The binder covered a largely acidic surface of flavodoxin from Eggerthellaceae, built mostly from loops and including tryptophan and methionine side chains. All structures and binding effects described here were computed, and would need confirmation by experiment.

Target sequence: MSKVAVVFWSGTGNTEAMADLVAQGAKTAGASVSVVQAADFDADQLEKYEAVAFGCPAMGDEELEDTEFLPMYDEVEPLLGARKVVLFGSYDWNDGEWMELWEQRAEAAGLNVVDTLIAKDYPDDEATAECLRVGALLA

Starting minibinder, 87 residues: QRSREDREKMYEYLELLKEFAEESGEPRFRLVLELAEEVLELLERGGEDYEYFEMAKKLFKERVKSNPELKEAMKEFRRRYKRVFAQ

Structure prediction before any mutation:
């Protein structure tokens, strides 16, 4: 049974809803899943997991959230190795550029990003299905 | 409809930036206030015109990217008010 962490930061709750759905997808596919907030994750916690989904919403300026998410992500990124990674997050008026830049960063770091996913606002039925699908990739 | 909804959300976001920057009373957030005012003026000039909404988004991003002092002010402002402004 693969161990999967879904690690997220959420301000409005939209990305948290996505995190729960991604976790559900991984669990349905047979993984042991933990949903962990960014502030509670670190290099020691990473050692427990074989795959990780990271969630962070658009913040308006194309930067990742930098009080809780970025300090965690900067610490764990170089330690991820070949683990399967999914990147996800919500937006409302943004064009998805933060996810494009995040994916470019992950590629430059040599990460095994198996998919990325953005959802506008609170996840609708289509976004729900996509969250379940990308979660299953991590199992 | 979607572009009109997105414009309204950006407008609300900018209004909150403006409101909180003014209420803070802090000189370091004056650049945040000026940014919000400049982009709001562009959105208001354009009304429902999608091209103006695209211009407003580009202007916001370019101002923050090209002005290090504004970028640092935005980071500090967002740290103070992060849960209000996350999408």
């Amino acid at each position: 049974m693969s161990k999967v962490a879904v690690v997220f930061w959420s301000g409005t709750g939209n990305t948290e809803a996505m995190a729960d759905l991604v976790a559900q997808g991984a669990k349905t596919a047979g993984a042991s899943v933990s949903v962990v907030q960014a502030a509670d994750f670190d290099a020691d916690q990473l050692e427990k997991y074989e795959a990780v989904a990271f969630g962070c919403p658009a913040m308006g300026d194309e930067e990742l959230e930098d009080t809780e998410f970025l300090p965690m992500y900067d610490e764990v990124e170089p330690l991820l190795g070949a683990r399967k990674v999914v990147l996800f997050g919500s937006y409302d008026w943004n064009d998805g550029e933060w996810m494009e830049l995040w994916e470019q960063r992950a590629e430059a770091a040599g990460l095994n990003v198996v998919d990325t996913l953005i959802a506008k606002d609170y996840p609708d039925d289509e976004a729900t299905a996509e969250c379940l699908r990308v979660g299953a990739l991590l199992a | 409809q979607r572009s009109r909804e997105d414009r309204e959300k950006m407008y609300e976001y900018l209004e909150l930036l403006k409101e909180f920057a003014e209420e803070s009373g802090e000189p370091r957030f004056r650049l945040v206030l000026e940014l919000a005012e400049e982009v709001l003026e562009l959105l208001e000039r354009g009304g429902e015109d999608y091209e103006y909404f695209e211009m407003a988004k580009k202007l916001f991003k370019e101002r923050v990217k090209s002005n290090p002092e504004l970028k640092e002010a935005m980071k500090e402002f967002r740290r103070r008010y992060k849960r209000v402004f996350a999408q």

Binder helices 1 and 3 gathered around target Trp93, helix 4 ran along target residues 59 to 68, and the binder's C-terminus lay among the loops. Each design was made from, and compared with, the best one so far, called the reference.

## Design 1

Phe53Glu, Arg78Gly and Arg83Val were made together. On the target, Trp93 had been grazed by binder Phe53 and the Ser10 backbone hydrogen-bonded by binder Arg83, while binder Arg78 had lain against Met59 and paired with Asp61 and Asp66. The predicted outcome for engagement of the target was a loss. No reliable binding arrangement emerged. Glycine may have loosened helix 4, although no edit was isolated.

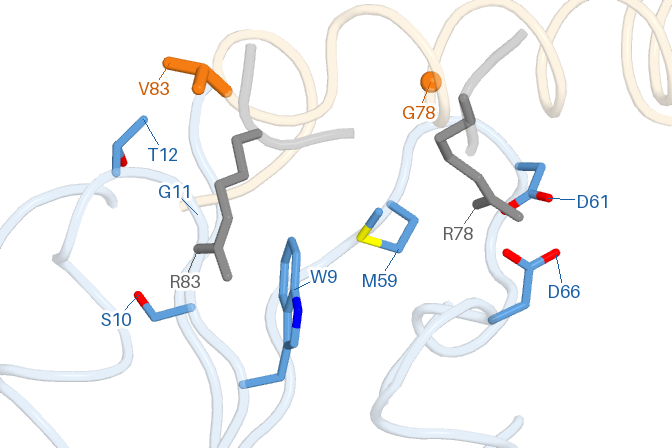
Arg78Gly and Arg83Val near target Ser10, Met59, Asp61 and Asp66, with old side chains gray, new ones orange and target residues blue. In every panel, a dashed line is a polar contact in that particular model; the discussion ignores those that don't recur across predictions.

## Design 2

Asp6Tyr replaced a salt-bridge partner of target Lys120, and Lys57Met replaced a lysine that rested on target Trp93 and paired with Asp95. In summary, the prediction was a setback. The binder could not be placed with confidence, possibly because methionine offered the hydrocarbon character of lysine without its charge.

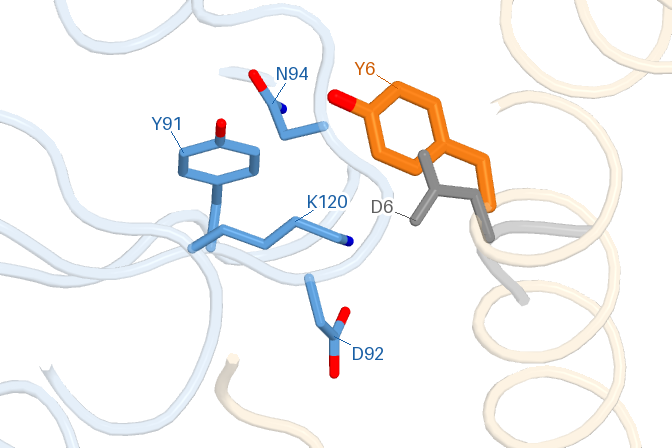
Asp6Tyr beside target Tyr91, Asp92, Asn94 and Lys120.

## Design 3

Asp6Ser and Arg79Ala replaced the partners of target Lys120 and Asp66. Gln87Arg changed the terminal residue, which had hydrogen-bonded to target Asn14, Ala58, Ser90 and the backbone from Asp92 to Asn94. With these swapped in, the binder ended up with about the reference's predicted affinity. Binder Ser6 touched target Trp93 and hydrogen-bonded to Lys120, binder Ala79 had no steady partner, and binder Arg87 made a backbone hydrogen bond with target Thr12. New packing elsewhere, on target Gly60 and Asp66, may have offset the losses.

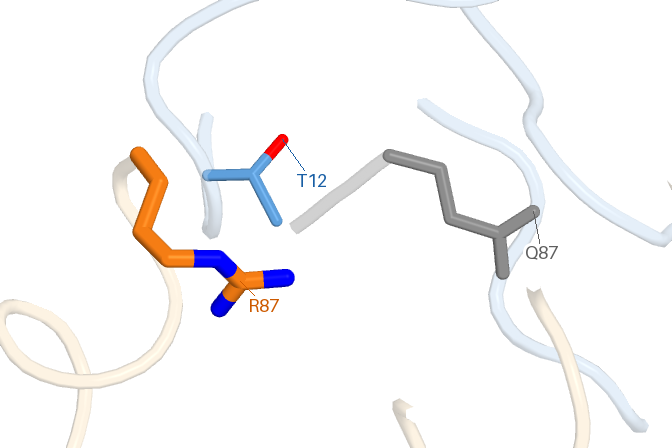
Gln87Arg near target Thr12, with the old binder laid onto the new pose.

## Design 4

The edits were Asp6Met, Lys9Arg and Glu54Ser. The original residues had, respectively, paired with target Lys120, paired with target Asp121 while touching Asp92 and Trp93, and sat near the like-charged target Asp95. Predicted binding stayed about where it was. Binder Met6 met target Trp93, and binder Arg9 kept the bridge to target Asp121. Any relief of repulsion by binder Ser54 may have been cancelled as binder Lys61 lost its bridges to target Glu62 and Asp95.

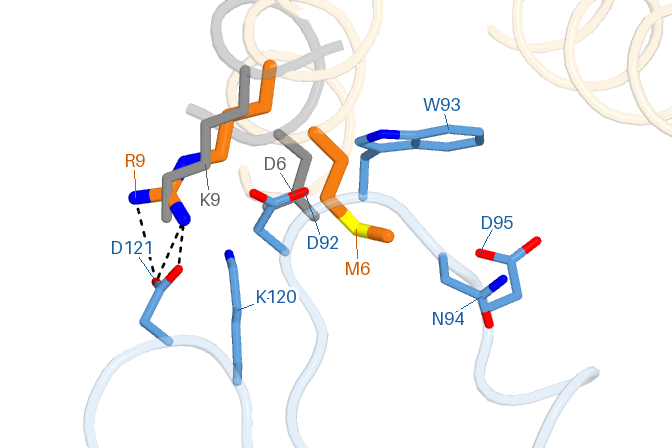
Lys9Arg and Asp6Met among target Asp92, Trp93, Lys120 and Asp121.

## Design 5

Ala86Ser altered a residue lying against target Trp9 and Met59, and Gln87His replaced the extensively hydrogen-bonded terminal glutamine. This pair tended to leave modelled binding alone, so the starting design remained the reference. Binder Ser86 touched target Trp9 and Gly11. Binder His87 hydrogen-bonded to target Asn14 and lay against Tyr91 and Asp92, perhaps standing in adequately for glutamine here.

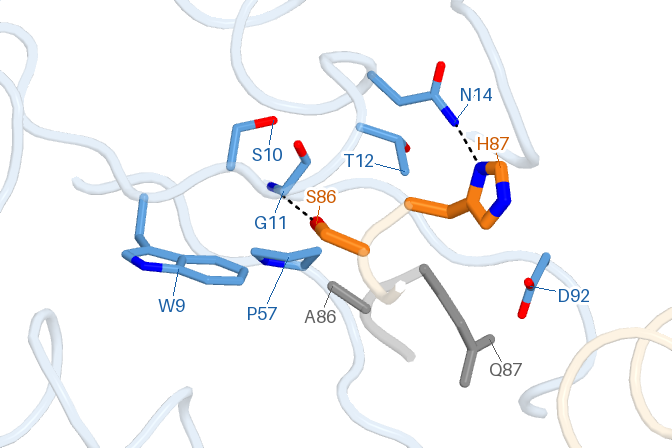
Gln87His and Ala86Ser near target Trp9, Gly11, Asn14 and Asp92.

## Design 6

Asp6Tyr, at the partner of target Lys120, was combined with Lys82Arg. Binder Lys82 had rested on target Trp9, hydrogen-bonded to Thr67 and paired with Glu68. The computed outcome for target engagement was an improvement, and both edits were carried forward in a new reference. Binder Tyr6 lay against target Lys120, while binder Arg82 kept the lysine's contacts and added a salt bridge to target Glu65. The broad guanidinium group probably suited these neighboring acids, though either edit could have contributed. The result also pointed to Lys57Met as the likelier liability in design 2.

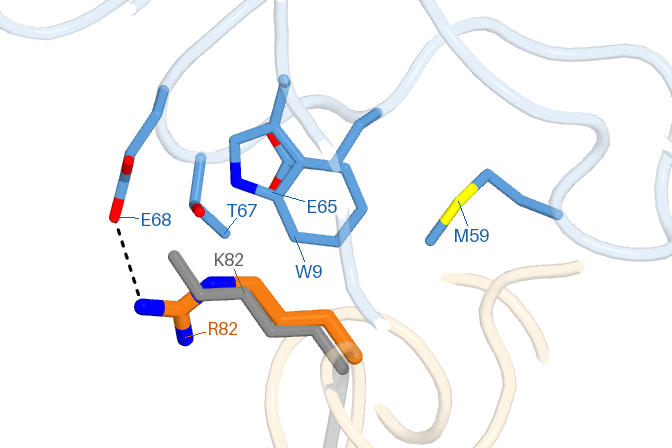
Lys82Arg beside target Trp9, Glu65, Thr67 and Glu68.

## Design 7

Lys75Leu replaced a residue at the fringe of target Glu63 and Asp66, Arg79Ser a salt-bridge partner of target Asp66, and Gln87Lys the glutamine nestled against target Ala58, Tyr91 and Asp92. Taken together, they were a large predicted setback. No dependable complex was obtained. Removing positive charge from helix 4, opposite an acidic loop, may have contributed.

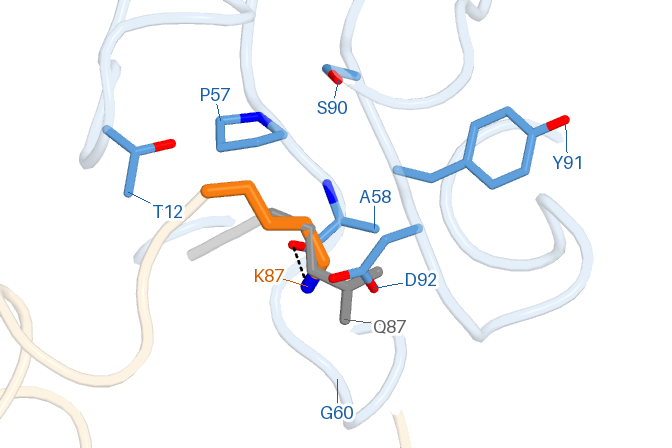
Gln87Lys among target Ala58, Ser90, Tyr91 and Asp92.

## Design 8

Tyr13Met was paired with Leu16Lys. Binder Tyr13 had lain against target Gly60 and Trp93 and hydrogen-bonded to the Met59 backbone, whereas binder Leu16 had no consistent contact. With both swapped in, the binder ended up far weaker in the prediction. Its position on the target was uncertain. Loss of the aromatic ring was a plausible cause, but the new lysine might also have disturbed the binder's fold.

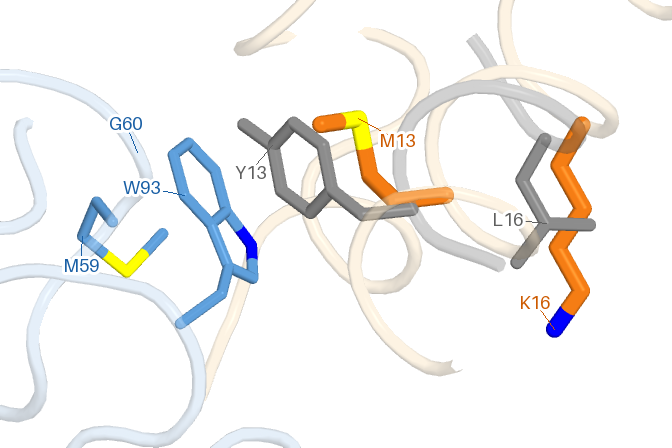
Tyr13Met and Leu16Lys with target Met59, Gly60 and Trp93.

## Design 9

Lys9Leu, Met10Gln and Arg82Ser replaced, respectively, the partner of target Asp121, a residue resting on target Trp93, and the arginine spanning target Glu65 and Glu68. Predicted binding went down. The binder shifted, its Gln10 hydrogen-bonding to target Asp92 and Trp93, while its Leu9 and Ser82 only brushed target Thr12 and Met59. The new polar contacts apparently did not repay the lost salt bridges.

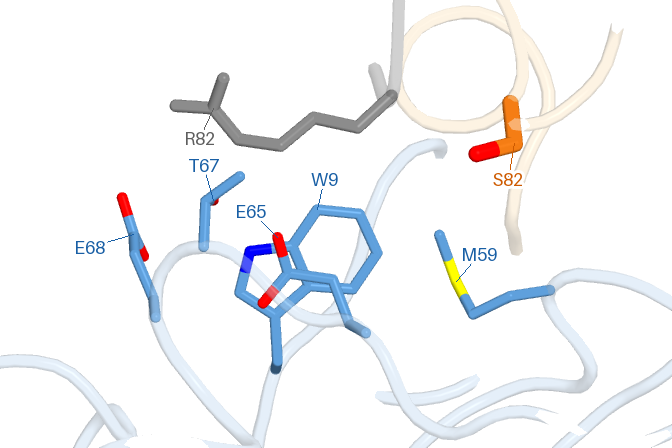
Arg82Ser near target Trp9, Met59, Glu65 and Glu68.

## Design 10

Lys9Ser and Arg79Glu changed the partners of target Asp121 and Asp66, and Phe85Trp enlarged a ring that had just reached target Met59. This combination worsened modelled binding greatly. No convincing placement was found. A glutamate facing target Asp66 could have been repelled, though the other edits may have shared the blame.

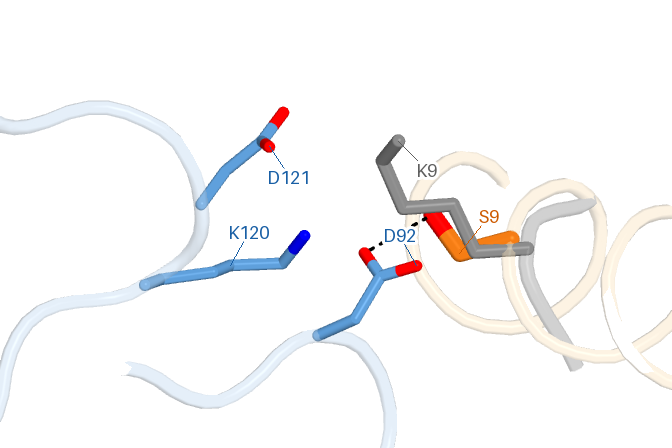
Lys9Ser beside target Asp92, Lys120 and Asp121.

## Design 11

Glu5Lys reversed a negative charge near target Asp121, and Lys9Arg changed that acid's salt-bridge partner. Arg82Glu reversed the charge facing target Glu65 and Glu68. The predicted outcome for engagement was essentially no change, and the edits were not kept. Binder Lys5 and Arg9 both paired with target Asp121, while binder Glu82 stayed on target Trp9, close to the like-charged Glu65. A gain on helix 1 may have balanced a loss on helix 4.

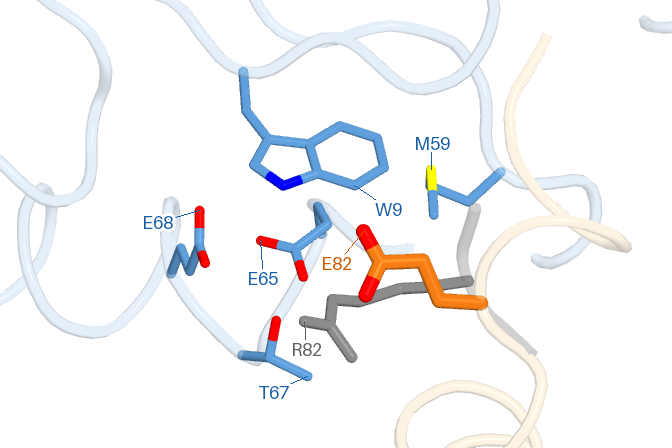
Arg82Glu beside target Trp9, Glu65, Thr67 and Glu68.

## Design 12

Arg78Glu, Arg83Glu and Phe85Ile all fell in helix 4. Binder Arg78 had lain on target Met59 and paired with Asp61, binder Arg83 had hydrogen-bonded to the target Ser10 backbone, and binder Phe85 had only grazed target Met59. In summary, the prediction was a large improvement, and this design became the reference.

Binder Glu78 hydrogen-bonded to the target Gly60 backbone despite the nearby Asp61, binder Glu83 touched target Gly11, and binder Ile85 settled against target Met59. Binder Lys61 and Lys75 gained bridges to target Glu62 and Glu63, and the binder Ala86 backbone bonded to target Thr12. Binder Tyr13 lost its hydrogen bond, and binder Lys61 its bridge to target Glu97. Since acids were added against an acidic surface, a closer fit seemed a likelier explanation than overall charge, but no single edit could be credited.

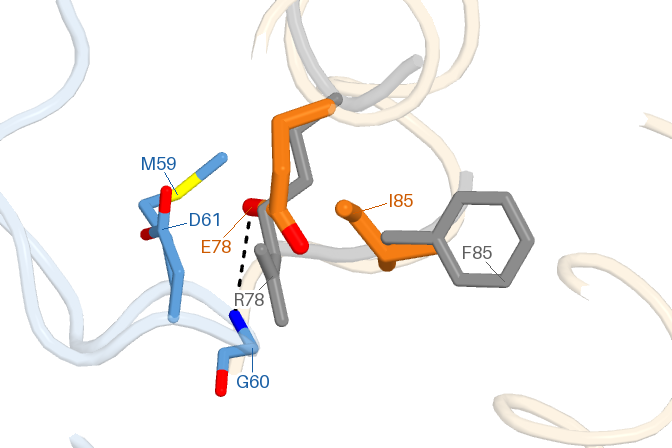
Arg78Glu and Phe85Ile along target Met59, Gly60 and Asp61.

## Design 13

Lys9Asn shortened a side chain touching target Asp92, and Lys57Phe replaced the lysine that lay on target Trp93 and paired with Asp95. Swapping these in left a binder predicted to be far weaker. It had no well-defined position on the target. As in design 2, the loss of positive charge at binder position 57 was a reasonable suspect.

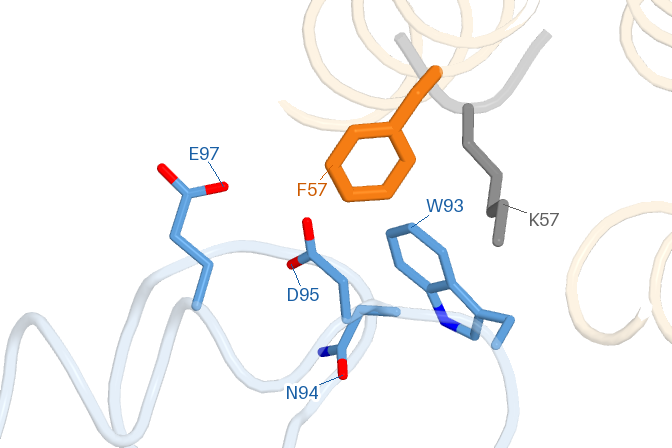
Lys57Phe near target Trp93, Asn94, Asp95 and Glu97.

## Design 14

Arg79Lys changed the residue that paired with target Asp66 and touched Thr67. Gln87His replaced the glutamine bonded to target Asn14, Ala58, Ser90 and Asp92 through Asn94. Computed binding went down sharply. Binder Lys79 retained only its contact with target Thr67, and binder His87 moved against target Trp9, Pro57 and Met59, its backbone bonding to the stretch from Ser10 to Asn14. Histidine had been tolerated in design 5, so the cost may have depended on the lost salt bridge or on the remodelled helix 4.

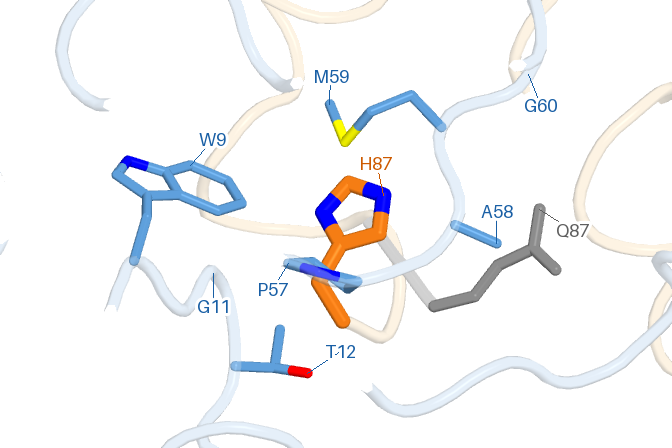
Gln87His among target Trp9, Thr12, Pro57 and Met59.

## Design 15

Lys9Arg and Glu83Thr altered residues touching target Asp92 and Gly11, while Arg82Ile removed the arginine engaging target Trp9, Glu65, Thr67 and Glu68. The set worsened expected binding markedly. No trustworthy arrangement resulted. Because Lys9Arg had appeared in neutral designs, suspicion fell more on the helix 4 edits, especially the short, uncharged isoleucine.

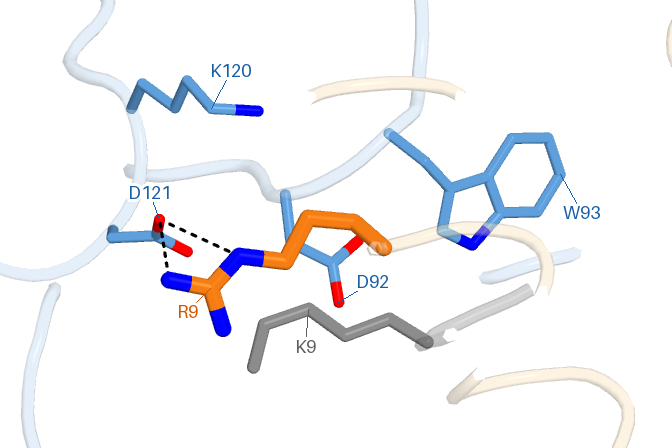
Lys9Arg beside target Asp92, Trp93, Lys120 and Asp121.

## Design 16

Tyr13Asp replaced the ring lying against target Gly60 and Trp93, and Lys65Arg changed a residue in marginal contact with target Glu97. The predicted outcome for engagement was a large loss. The complex could not be modelled reliably. Aspartate probably left a gap while bringing negative charge toward an acidic surface.

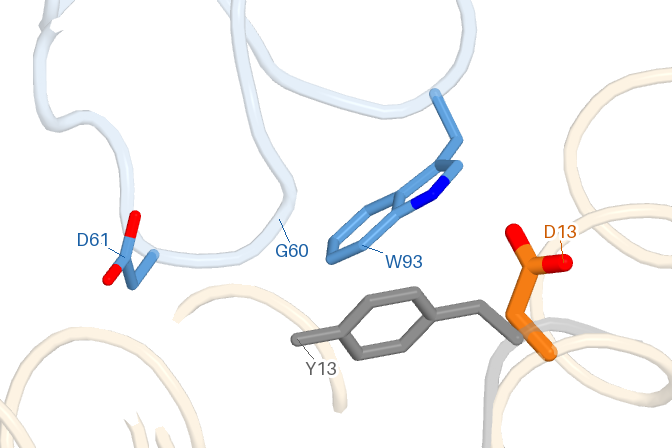
Tyr13Asp near target Gly60, Asp61 and Trp93, with the variant laid onto the earlier design's pose.

## Design 17

Glu5Ala removed a like charge near target Asp121, and Tyr13Met replaced the ring against target Gly60 and Trp93. Overall, the prediction was a large setback. Again no credible placement emerged. Removing a repulsion would not obviously hurt, so this result, with designs 8 and 16, suggested that the tyrosine was hard to replace.

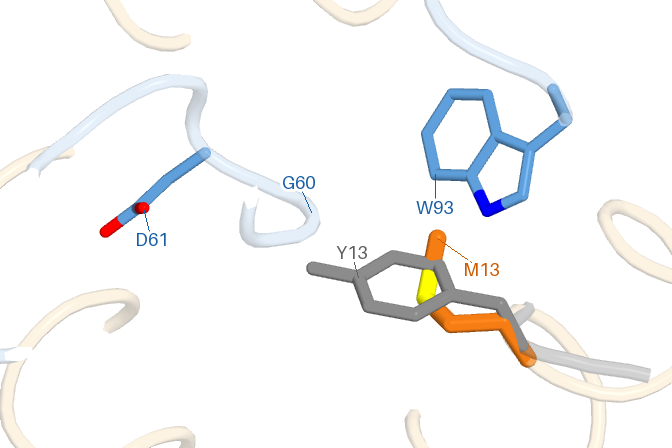
Tyr13Met near target Gly60, Asp61 and Trp93, with the variant superimposed on the earlier design's pose.

## The resulting binder

Design 12 was the best overall, with a confidently modelled interface and far better predicted binding than the start. It carried Asp6Tyr, Arg78Glu, Lys82Arg, Arg83Glu and Phe85Ile.

Final sequence: QRSREYREKMYEYLELLKEFAEESGEPRFRLVLELAEEVLELLERGGEDYEYFEMAKKLFKERVKSNPELKEAMKEFERRYREVIAQ

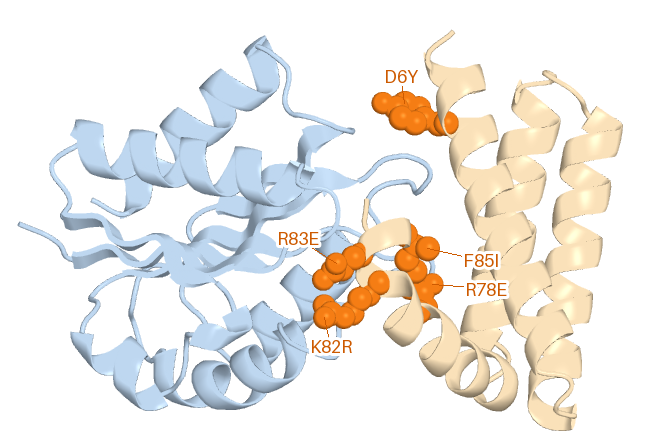
The final complex, with the target pale blue, the binder pale orange and side chains that differ from the start as orange spheres.

Because edits always came in groups, preferences at single positions remained inferences. The predictions favored surrounding target Trp93 with aromatic and long side chains, supplied by binder Tyr6, Met10, Tyr13, Lys57 and Phe60. They also favored placing binder Lys57, Lys61, Lys71, Lys75, Arg79 and Arg82 opposite the target's acids. Positive charge was not needed everywhere: binder Glu78, Glu83 and Ile85 were favored as a set, fitting against target Gly60, Gly11 and Met59. At the C-terminus, binder Gln87 supplied a network of hydrogen bonds, although replacements were tolerated in the starting design.

The changes to avoid were replacing binder Tyr13 or making binder position 9 or 57 uncharged, which always accompanied weaker predicted binding, as did serine or isoleucine at position 82. Once the interface had improved, the predictions also disfavored changing binder Arg79 and Gln87 together.